# Fitting a nanobody to a Hyunsoonleella DUF4625 protein

The site on this DUF4625 domain-containing protein from Hyunsoonleella mixes greasy isoleucines with charged side chains and exposed backbone. A binder has to cover the nonpolar surface while giving each buried polar group a partner in place of water.

Target sequence: MMSLKFITPLFLFILLFTHCANDDMPEEAVEIRLSNVSQFDYKNITVNSTNFEDLEAGKTSTYKTFDLAYRYGFVELEIDGATYTIQPIDYVGETPLKKGKYTYQIDANDSMEQYGKLILIFVED

Starting nanobody (VHH): QVQLVESGGGLVQAGGSLRLSCAASGSSISSYHMGWYRQAPGKQREVVATSTTSGRTNYADSVKGRFTISRDNDKNTVDLQMNNLKPEDTADYYCRAAGNDEWRGYLDYWGQGTQVTVSS

In silico complex, binder last:
Amino acid sequence: MMSLKFITPLFLFILLFTHCANDDMPEEAVEIRLSNVSQFDYKNITVNSTNFEDLEAGKTSTYKTFDLAYRYGFVELEIDGATYTIQPIDYVGETPLKKGKYTYQIDANDSMEQYGKLILIFVED
Amino acid sequence: QVQLVESGGGLVQAGGSLRLSCAASGSSISSYHMGWYRQAPGKQREVVATSTTSGRTNYADSVKGRFTISRDNDKNTVDLQMNNLKPEDTADYYCRAAGNDEWRGYLDYWGQGTQVTVSS
């Protein structure tokens, strides 16, 4: 039984082919900005894995690019030194956002509960 | 689950007034971000007026000074008073409620709409 050099060229060729396919441009990007529609200033803002600038009450951020996003997502920020979070359980039944510009408007209610204060309003720009 | 039912649409002459009402059921609106949106034929849906959970209001520039959003937490309603109506206000008007569910983190509800037609 000869496990000779015949297999090695095939595996190398497959690996090279997959590397070329993975270098394509991210021009189909999803752009999301934040809008603080609350009366509170937001600090230390994270959306999914992306950091945003601090955002005073009534202000809107710049757009940031996401490889994958949905009409809602993970949001974490601070109000008056306390941390508040939107934590999706999953995205079952949701379709990824297509290329375009979107706004996550973030409101804040009077709850002091970490997972109960923030409200996301999804907007297509 | 929140259900939203709009009412009060109809035909009105330019310069006239209408009051739209959004009746919510299934949950109190007191913890919801509420809004009125409109869509004219062939156009994208646009925001008209919003009421934040803290009671702050915002208006599209095209309706400032003419339209007033108000919420009544006791009646579980959100109304839109529309004064000095113009033909360009002709659209389907939709109520929206955005909320937080500690289990899902995201809630977004829309009504079926009410038609407003403003004749010149």

All structures and effects on binding here are computed predictions, not measurements. Numbering runs sequentially along each chain, with no antibody scheme. Each step mutates the working design, meaning the best nanobody so far.

## CDR3 and the neighboring CDR2 contacts

Step 1. Binder W103, in CDR3, only grazes target I89. Could W103D boost binding?

Prediction: Yes, it likely does. D103 rests against target I89, and binder T53 gains packing on target D107. The smaller, polar side chain may suit a spot that buries little of a tryptophan. W103D is carried forward.

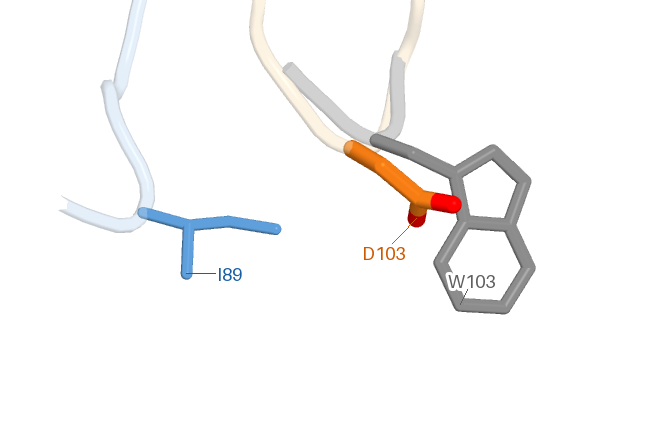
W103D beside target I89, with the old side chain gray, the new one orange and target residues blue. These views use one predicted model apiece and draw its polar contacts as dashes; the text goes by what most predictions agree on, which may be fewer bonds.

Step 2. Binder R104 brushes target Y72, Q87, P88 and E94. Would R104A make a stronger or weaker binder?

Prediction: Much weaker. Alanine makes only glancing contacts with target Q87, P88 and I89. Lost attraction to target E94 may matter in this setting, but such light contacts hardly explain the drop.

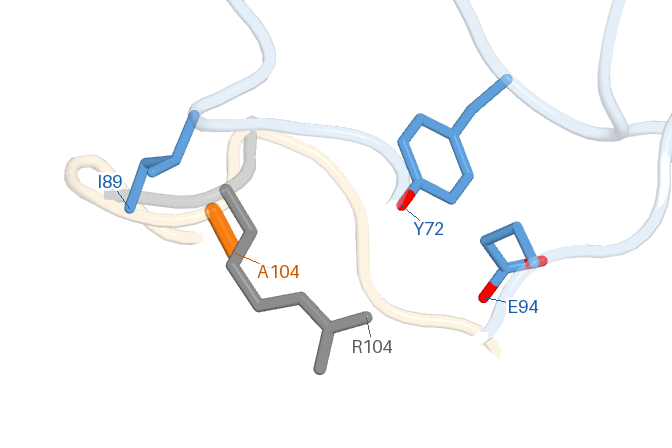
R104A with target Y72, I89 and E94.

Step 3. Binder T53, in CDR2, hydrogen-bonds to target D107 and the A108 backbone. Binder A98 skims target I119, L120 and I121, and binder E102 skims target Y115. Is binding up, down or flat after T53K, A98W and E102W?

Prediction: Sharply down. The nanobody cannot be placed reliably. Lost threonine bonds or crowding by larger side chains could be responsible, though no mutation is isolated.

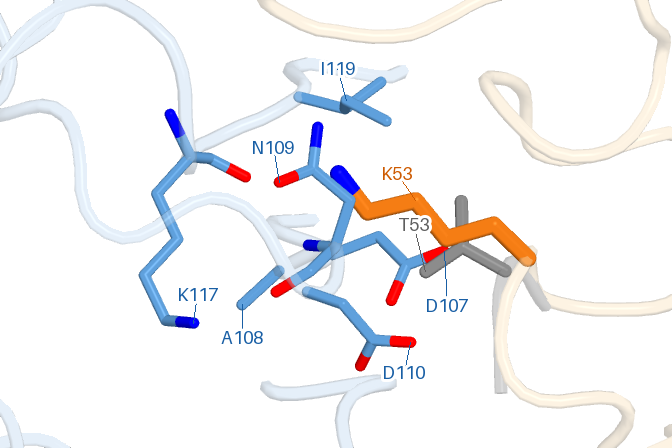
T53K laid onto the earlier pose, near target D107, A108 and N109.

Step 4. Binder N100 hydrogen-bonds to the backbone of target Y115 and L118 and lies against G116. In the model, does N100Q tighten or loosen the complex?

Prediction: It loosens it greatly, leaving no dependable pose. Glutamine keeps the amide, but its extra methylene may misplace it in this version of the loop.

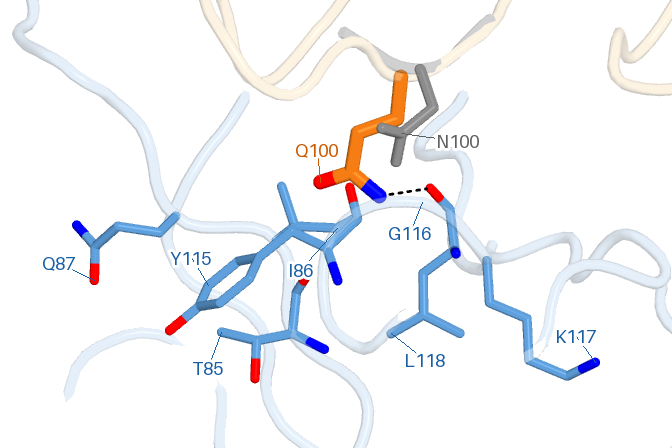
N100Q among target T85, Y115, G116 and L118.

Step 5. Binder A98 skims the target strand from I119 to I121, and binder R104 brushes the region around target Q87. Does A98V with R104A raise binding?

Prediction: It doesn't; it lowers it substantially. Valine packs against target I119, but binder R96 loses its bond to the target F122 backbone, and binder D103 and Y106 lose their packing on target I89 and Y72. R104A, harmful alone, may account for this.

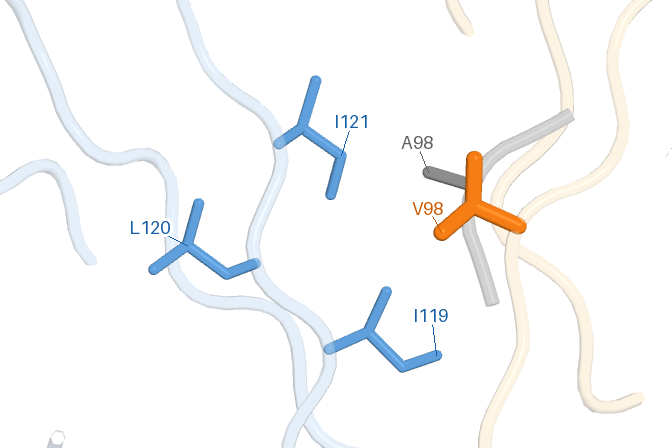
A98V beside target I119, L120 and I121.

Step 6. Binder N100 bonds to the target backbone, D101 has no steady contact, and R104 has only light ones. How does affinity change with N100Q, D101S and R104A?

Prediction: It falls steeply. Q100 bonds to the backbone of target T85, Y115 and L118, yet the binder again loses its R96 bond and D103 packing. Local gains apparently fail to offset disruption elsewhere.

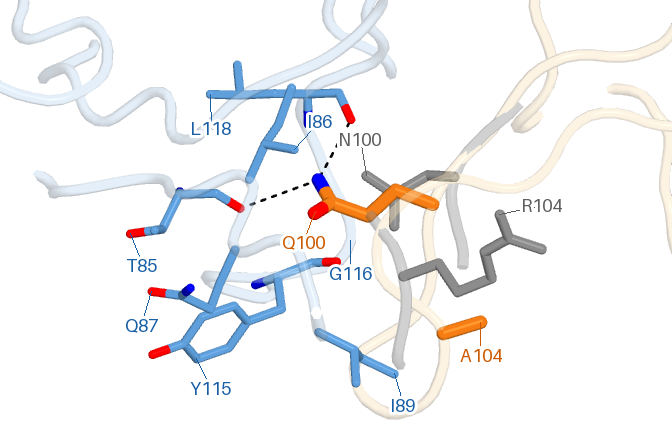
N100Q and R104A with target T85, I89, Y115 and L118.

Step 7. Binder T52, in CDR2, sits against target V37 and D107, while binder R104 still touches the target lightly. Could T52S with R104A boost binding?

Prediction: Yes, it likely does. S52 hydrogen-bonds to the target V37 backbone, and binder H33 switches its bond from target D107 to Q105, although the binder's R96 bond and D103 packing are lost. Comparison with step 2 credits T52S, perhaps because dropping a methyl lets the hydroxyl reach the backbone. Both mutations join the working design.

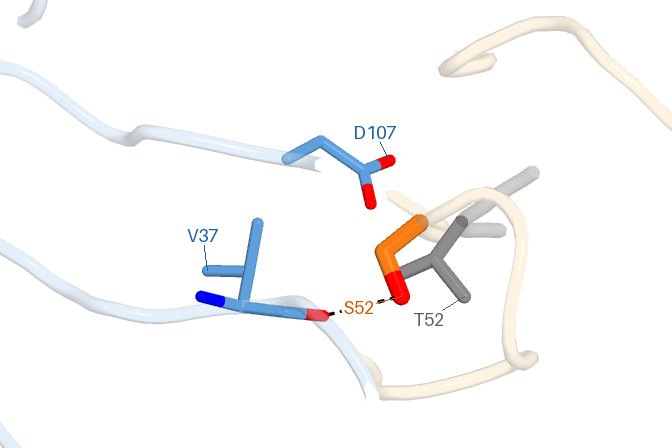
T52S with target V37 and D107.

## The CDR loops along the target's strands

Step 8. In the new working design, N100 still bonds to the backbone of target Y115 and L118. Would N100Q now make a stronger or weaker binder?

Prediction: Far weaker. Q100 lies against target G116 but makes neither bond, suggesting a poorly aligned amide.

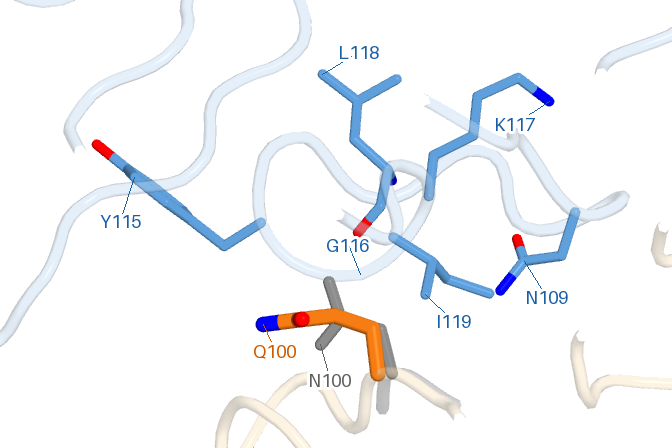
N100Q near target Y115, G116 and L118.

Step 9. Alongside the backbone bonds of binder N100, binder D101 grazes target G116, and binder G105 has no stable contact. Is binding up, down or flat after N100Q, D101S and G105R?

Prediction: About flat, so the working design stays. Q100 bonds to the backbone of target T85 and L118, and binder S31 and H33 gain contacts with target N109 and I119. R105 finds no steady partner. Gains and costs seem to cancel.

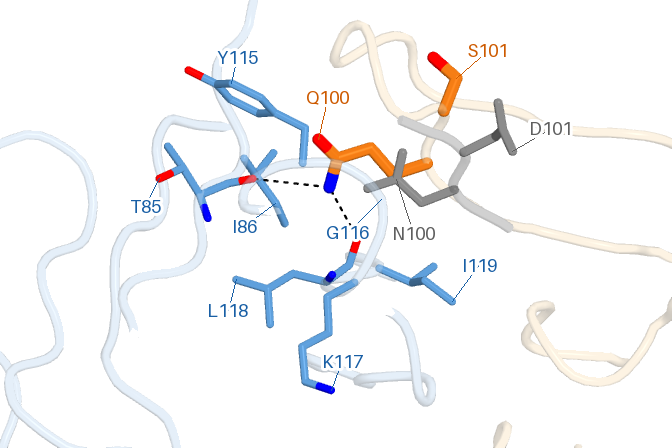
N100Q and D101S with target T85, Y115, G116 and L118.

Step 10. Binder H33, in CDR1, bonds to target Q105 and rests on D107 and I121. Binder S52 bonds to the target V37 backbone. Do H33I and S52N tighten or loosen the modelled complex?

Prediction: They loosen it severely, and no reliable pose emerges. Isoleucine's side chain cannot hydrogen-bond, and asparagine may be too large for serine's place. Either could be responsible.

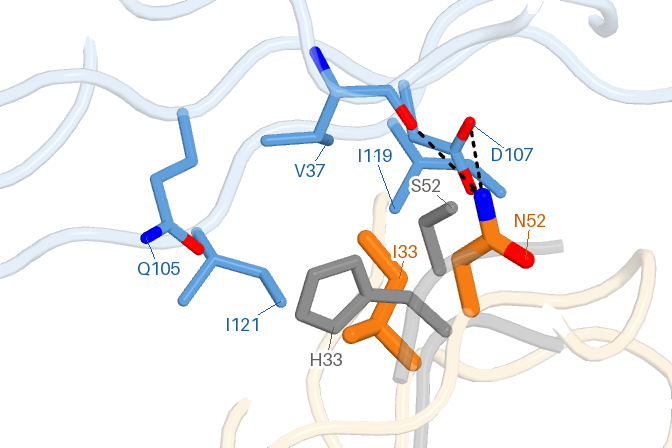
H33I and S52N with target V37, Q105, D107 and I121.

Step 11. Binder N100 holds the backbone of target Y115 and L118, with binder D101 just reaching target G116. Does N100Q with D101S raise binding?

Prediction: It doesn't; it lowers it greatly. Q100 bonds to the backbone of target T85, G116 and L118, so the contacts offer little explanation. Step 9 differs only by G105R, implying that the arginine helps without a steady contact, possibly through loop shape or charge.

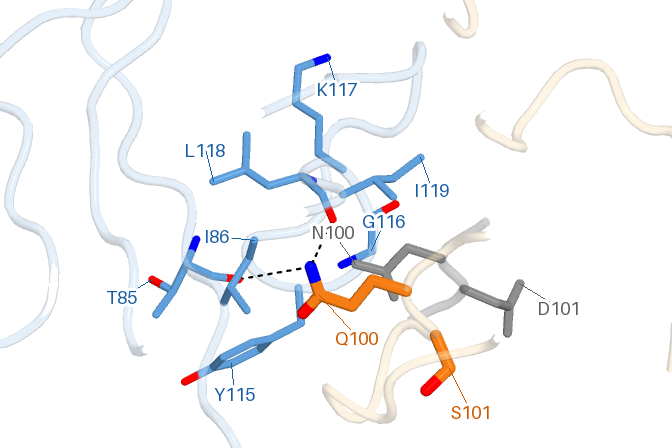
N100Q and D101S near target T85, G116 and L118.

Step 12. Binder A98 skims target I119 and I121, near the binder's backbone-bonded N100 and lightly engaged D101. How does affinity change with A98V, N100Q and D101S?

Prediction: It falls. V98 packs against both isoleucines, while Q100 touches target G116 and L118 without hydrogen bonds. The loss is smaller than in step 11, suggesting that valine's nonpolar contact helps.

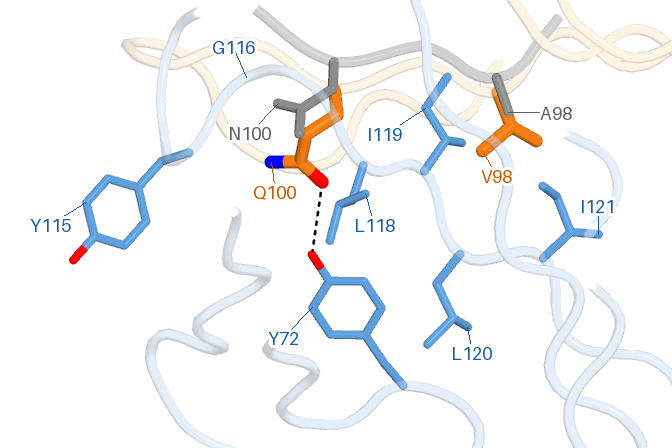
N100Q and A98V with target G116, L118, I119 and I121.

Step 13. Binder A98 scarcely reaches the target isoleucines, N100 has its backbone bonds, and G105 has no steady partner. Could A98V, N100Q and G105R boost binding?

Prediction: Yes, they likely do. V98 covers target I119 and I121. Q100 bonds to the backbone of target T85 and L118 and packs against I86, Y115 and G116. Binder S31 and R56 gain bonds to target N109 and V37, while binder H33 loses its bond to target Q105. Valine and arginine plausibly help the loop accommodate glutamine. All three mutations are carried forward.

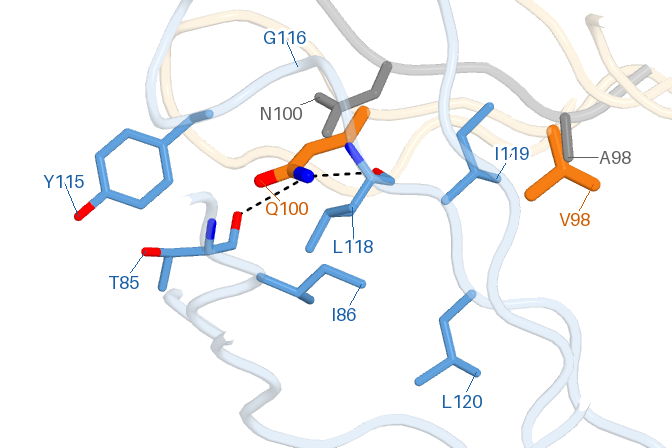
N100Q and A98V with target T85, I86, L118 and I119.

## Backbone contacts of CDR2 and CDR3

Step 14. Binder R56, in CDR2, bonds to the backbone of target V37 and S38 and leans on V37. Would R56N make a stronger or weaker binder?

Prediction: Neither; it is comparable to before. N56 keeps only the V37 bond, suggesting that arginine's length and charge are dispensable. The working design retains R56.

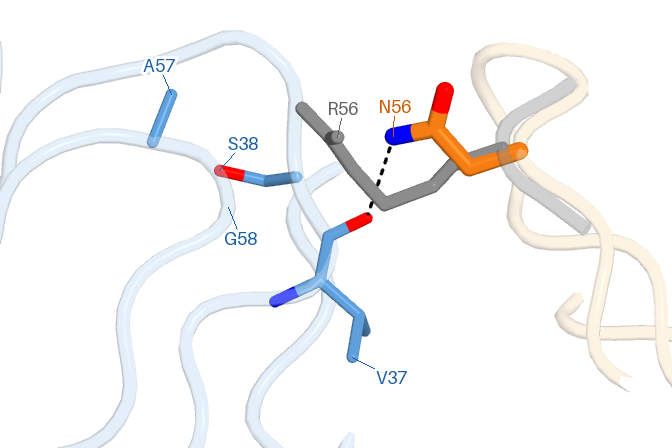
R56N with target V37, S38, A57 and G58.

Step 15. Binder Q100 bridges the backbone of target T85 and L118. Is binding up, down or flat after Q100D?

Prediction: Far down, with no trustworthy pose. Aspartate is shorter, charged and unable to donate side-chain hydrogen bonds, probably a poor match for backbone carbonyls.

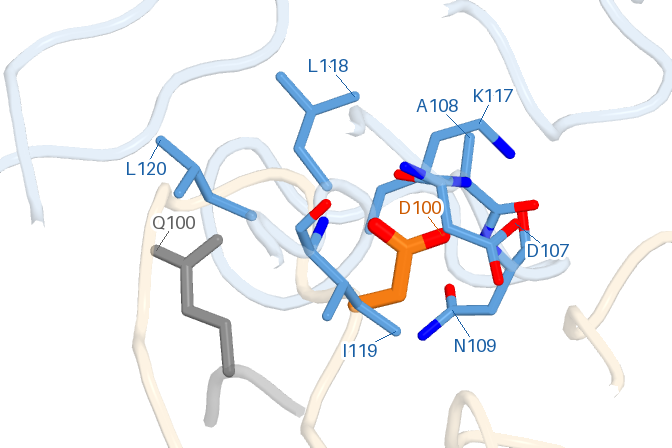
Q100D laid onto the earlier pose, near target K117, L118 and I119.

Step 16. Binder R56 bonds to target V37 and S38, and binder G99 grazes target I119. Do R56D and G99I tighten or loosen the modelled complex?

Prediction: They loosen it drastically, and the nanobody's placement becomes uncertain. Aspartate may repel backbone carbonyls, or isoleucine may crowd a turn that needs glycine. The two effects are not separated.

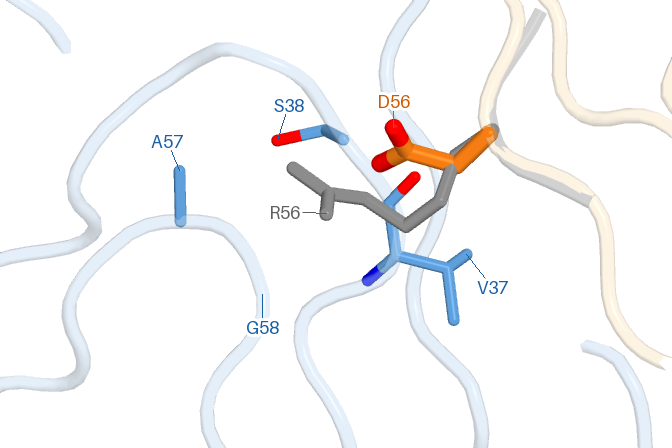
R56D laid onto the earlier pose, near target V37 and S38.

Step 17. Binder T53 bonds to target D107 and A108, and binder Q100 to target T85 and L118. Does T53S with Q100N raise binding?

Prediction: It doesn't; it lowers it sharply. The pose shifts, both new residues make only faint contacts, and binder S31 and S52 lose their bonds, though some earlier contacts return. Asparagine served at position 100 before, so the cause may be its changed surroundings, T53S or both.

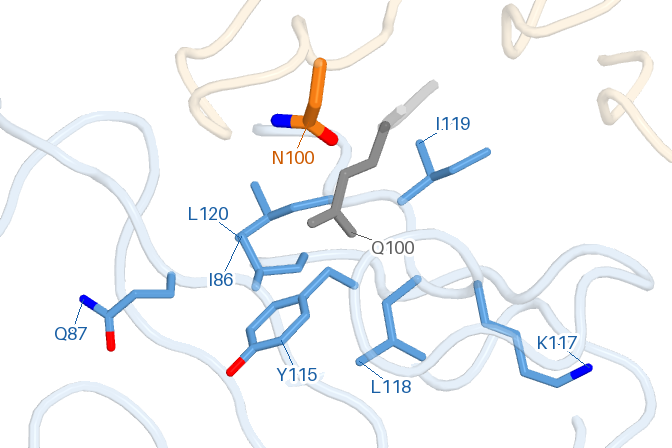
Q100N with target L118, I119 and L120.

## The whole interface

The best design comes from step 13 and carries T52S, A98V, N100Q, W103D, R104A and G105R. It is predicted to bind far better than the start, with a confidently modelled interface.

Final sequence: QVQLVESGGGLVQAGGSLRLSCAASGSSISSYHMGWYRQAPGKQREVVATSSTSGRTNYADSVKGRFTISRDNDKNTVDLQMNNLKPEDTADYYCRAVGQDEDARYLDYWGQGTQVTVSS

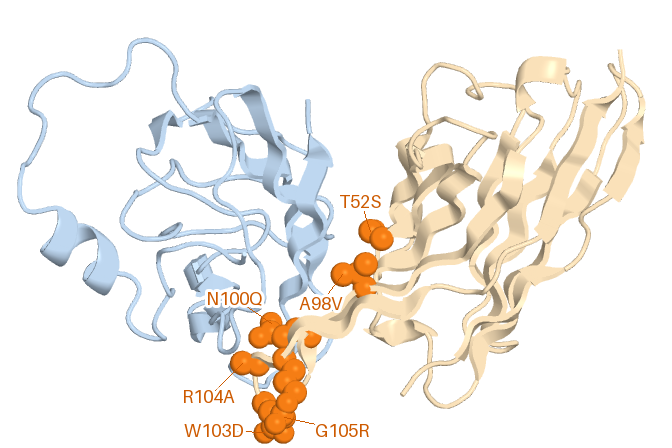
The final complex, with the target pale blue, the binder pale orange and side chains that differ from the start as orange spheres.

The predictions favor hydrogen bonds to the target's backbone beside compact nonpolar packing. In CDR2, that means serine at 52 for target V37, threonine at 53 for target D107 and A108, and a donor such as arginine or asparagine at 56. Binder H33 and a valine at 98 cover target I119 and I121.

Binder position 100 favors an amide whose length suits its loop: glutamine comes out ahead only alongside V98 and R105. Aspartate is preferred to tryptophan at 103, and alanine at 104 is tolerated only in designs with S52.

The predictions argue against aspartate at 100 and against N100Q or R104A alone. With less certainty about individual causes, they also disfavor combinations that replace binder H33 or T53, put large side chains at 98 or 99, or make 56 acidic.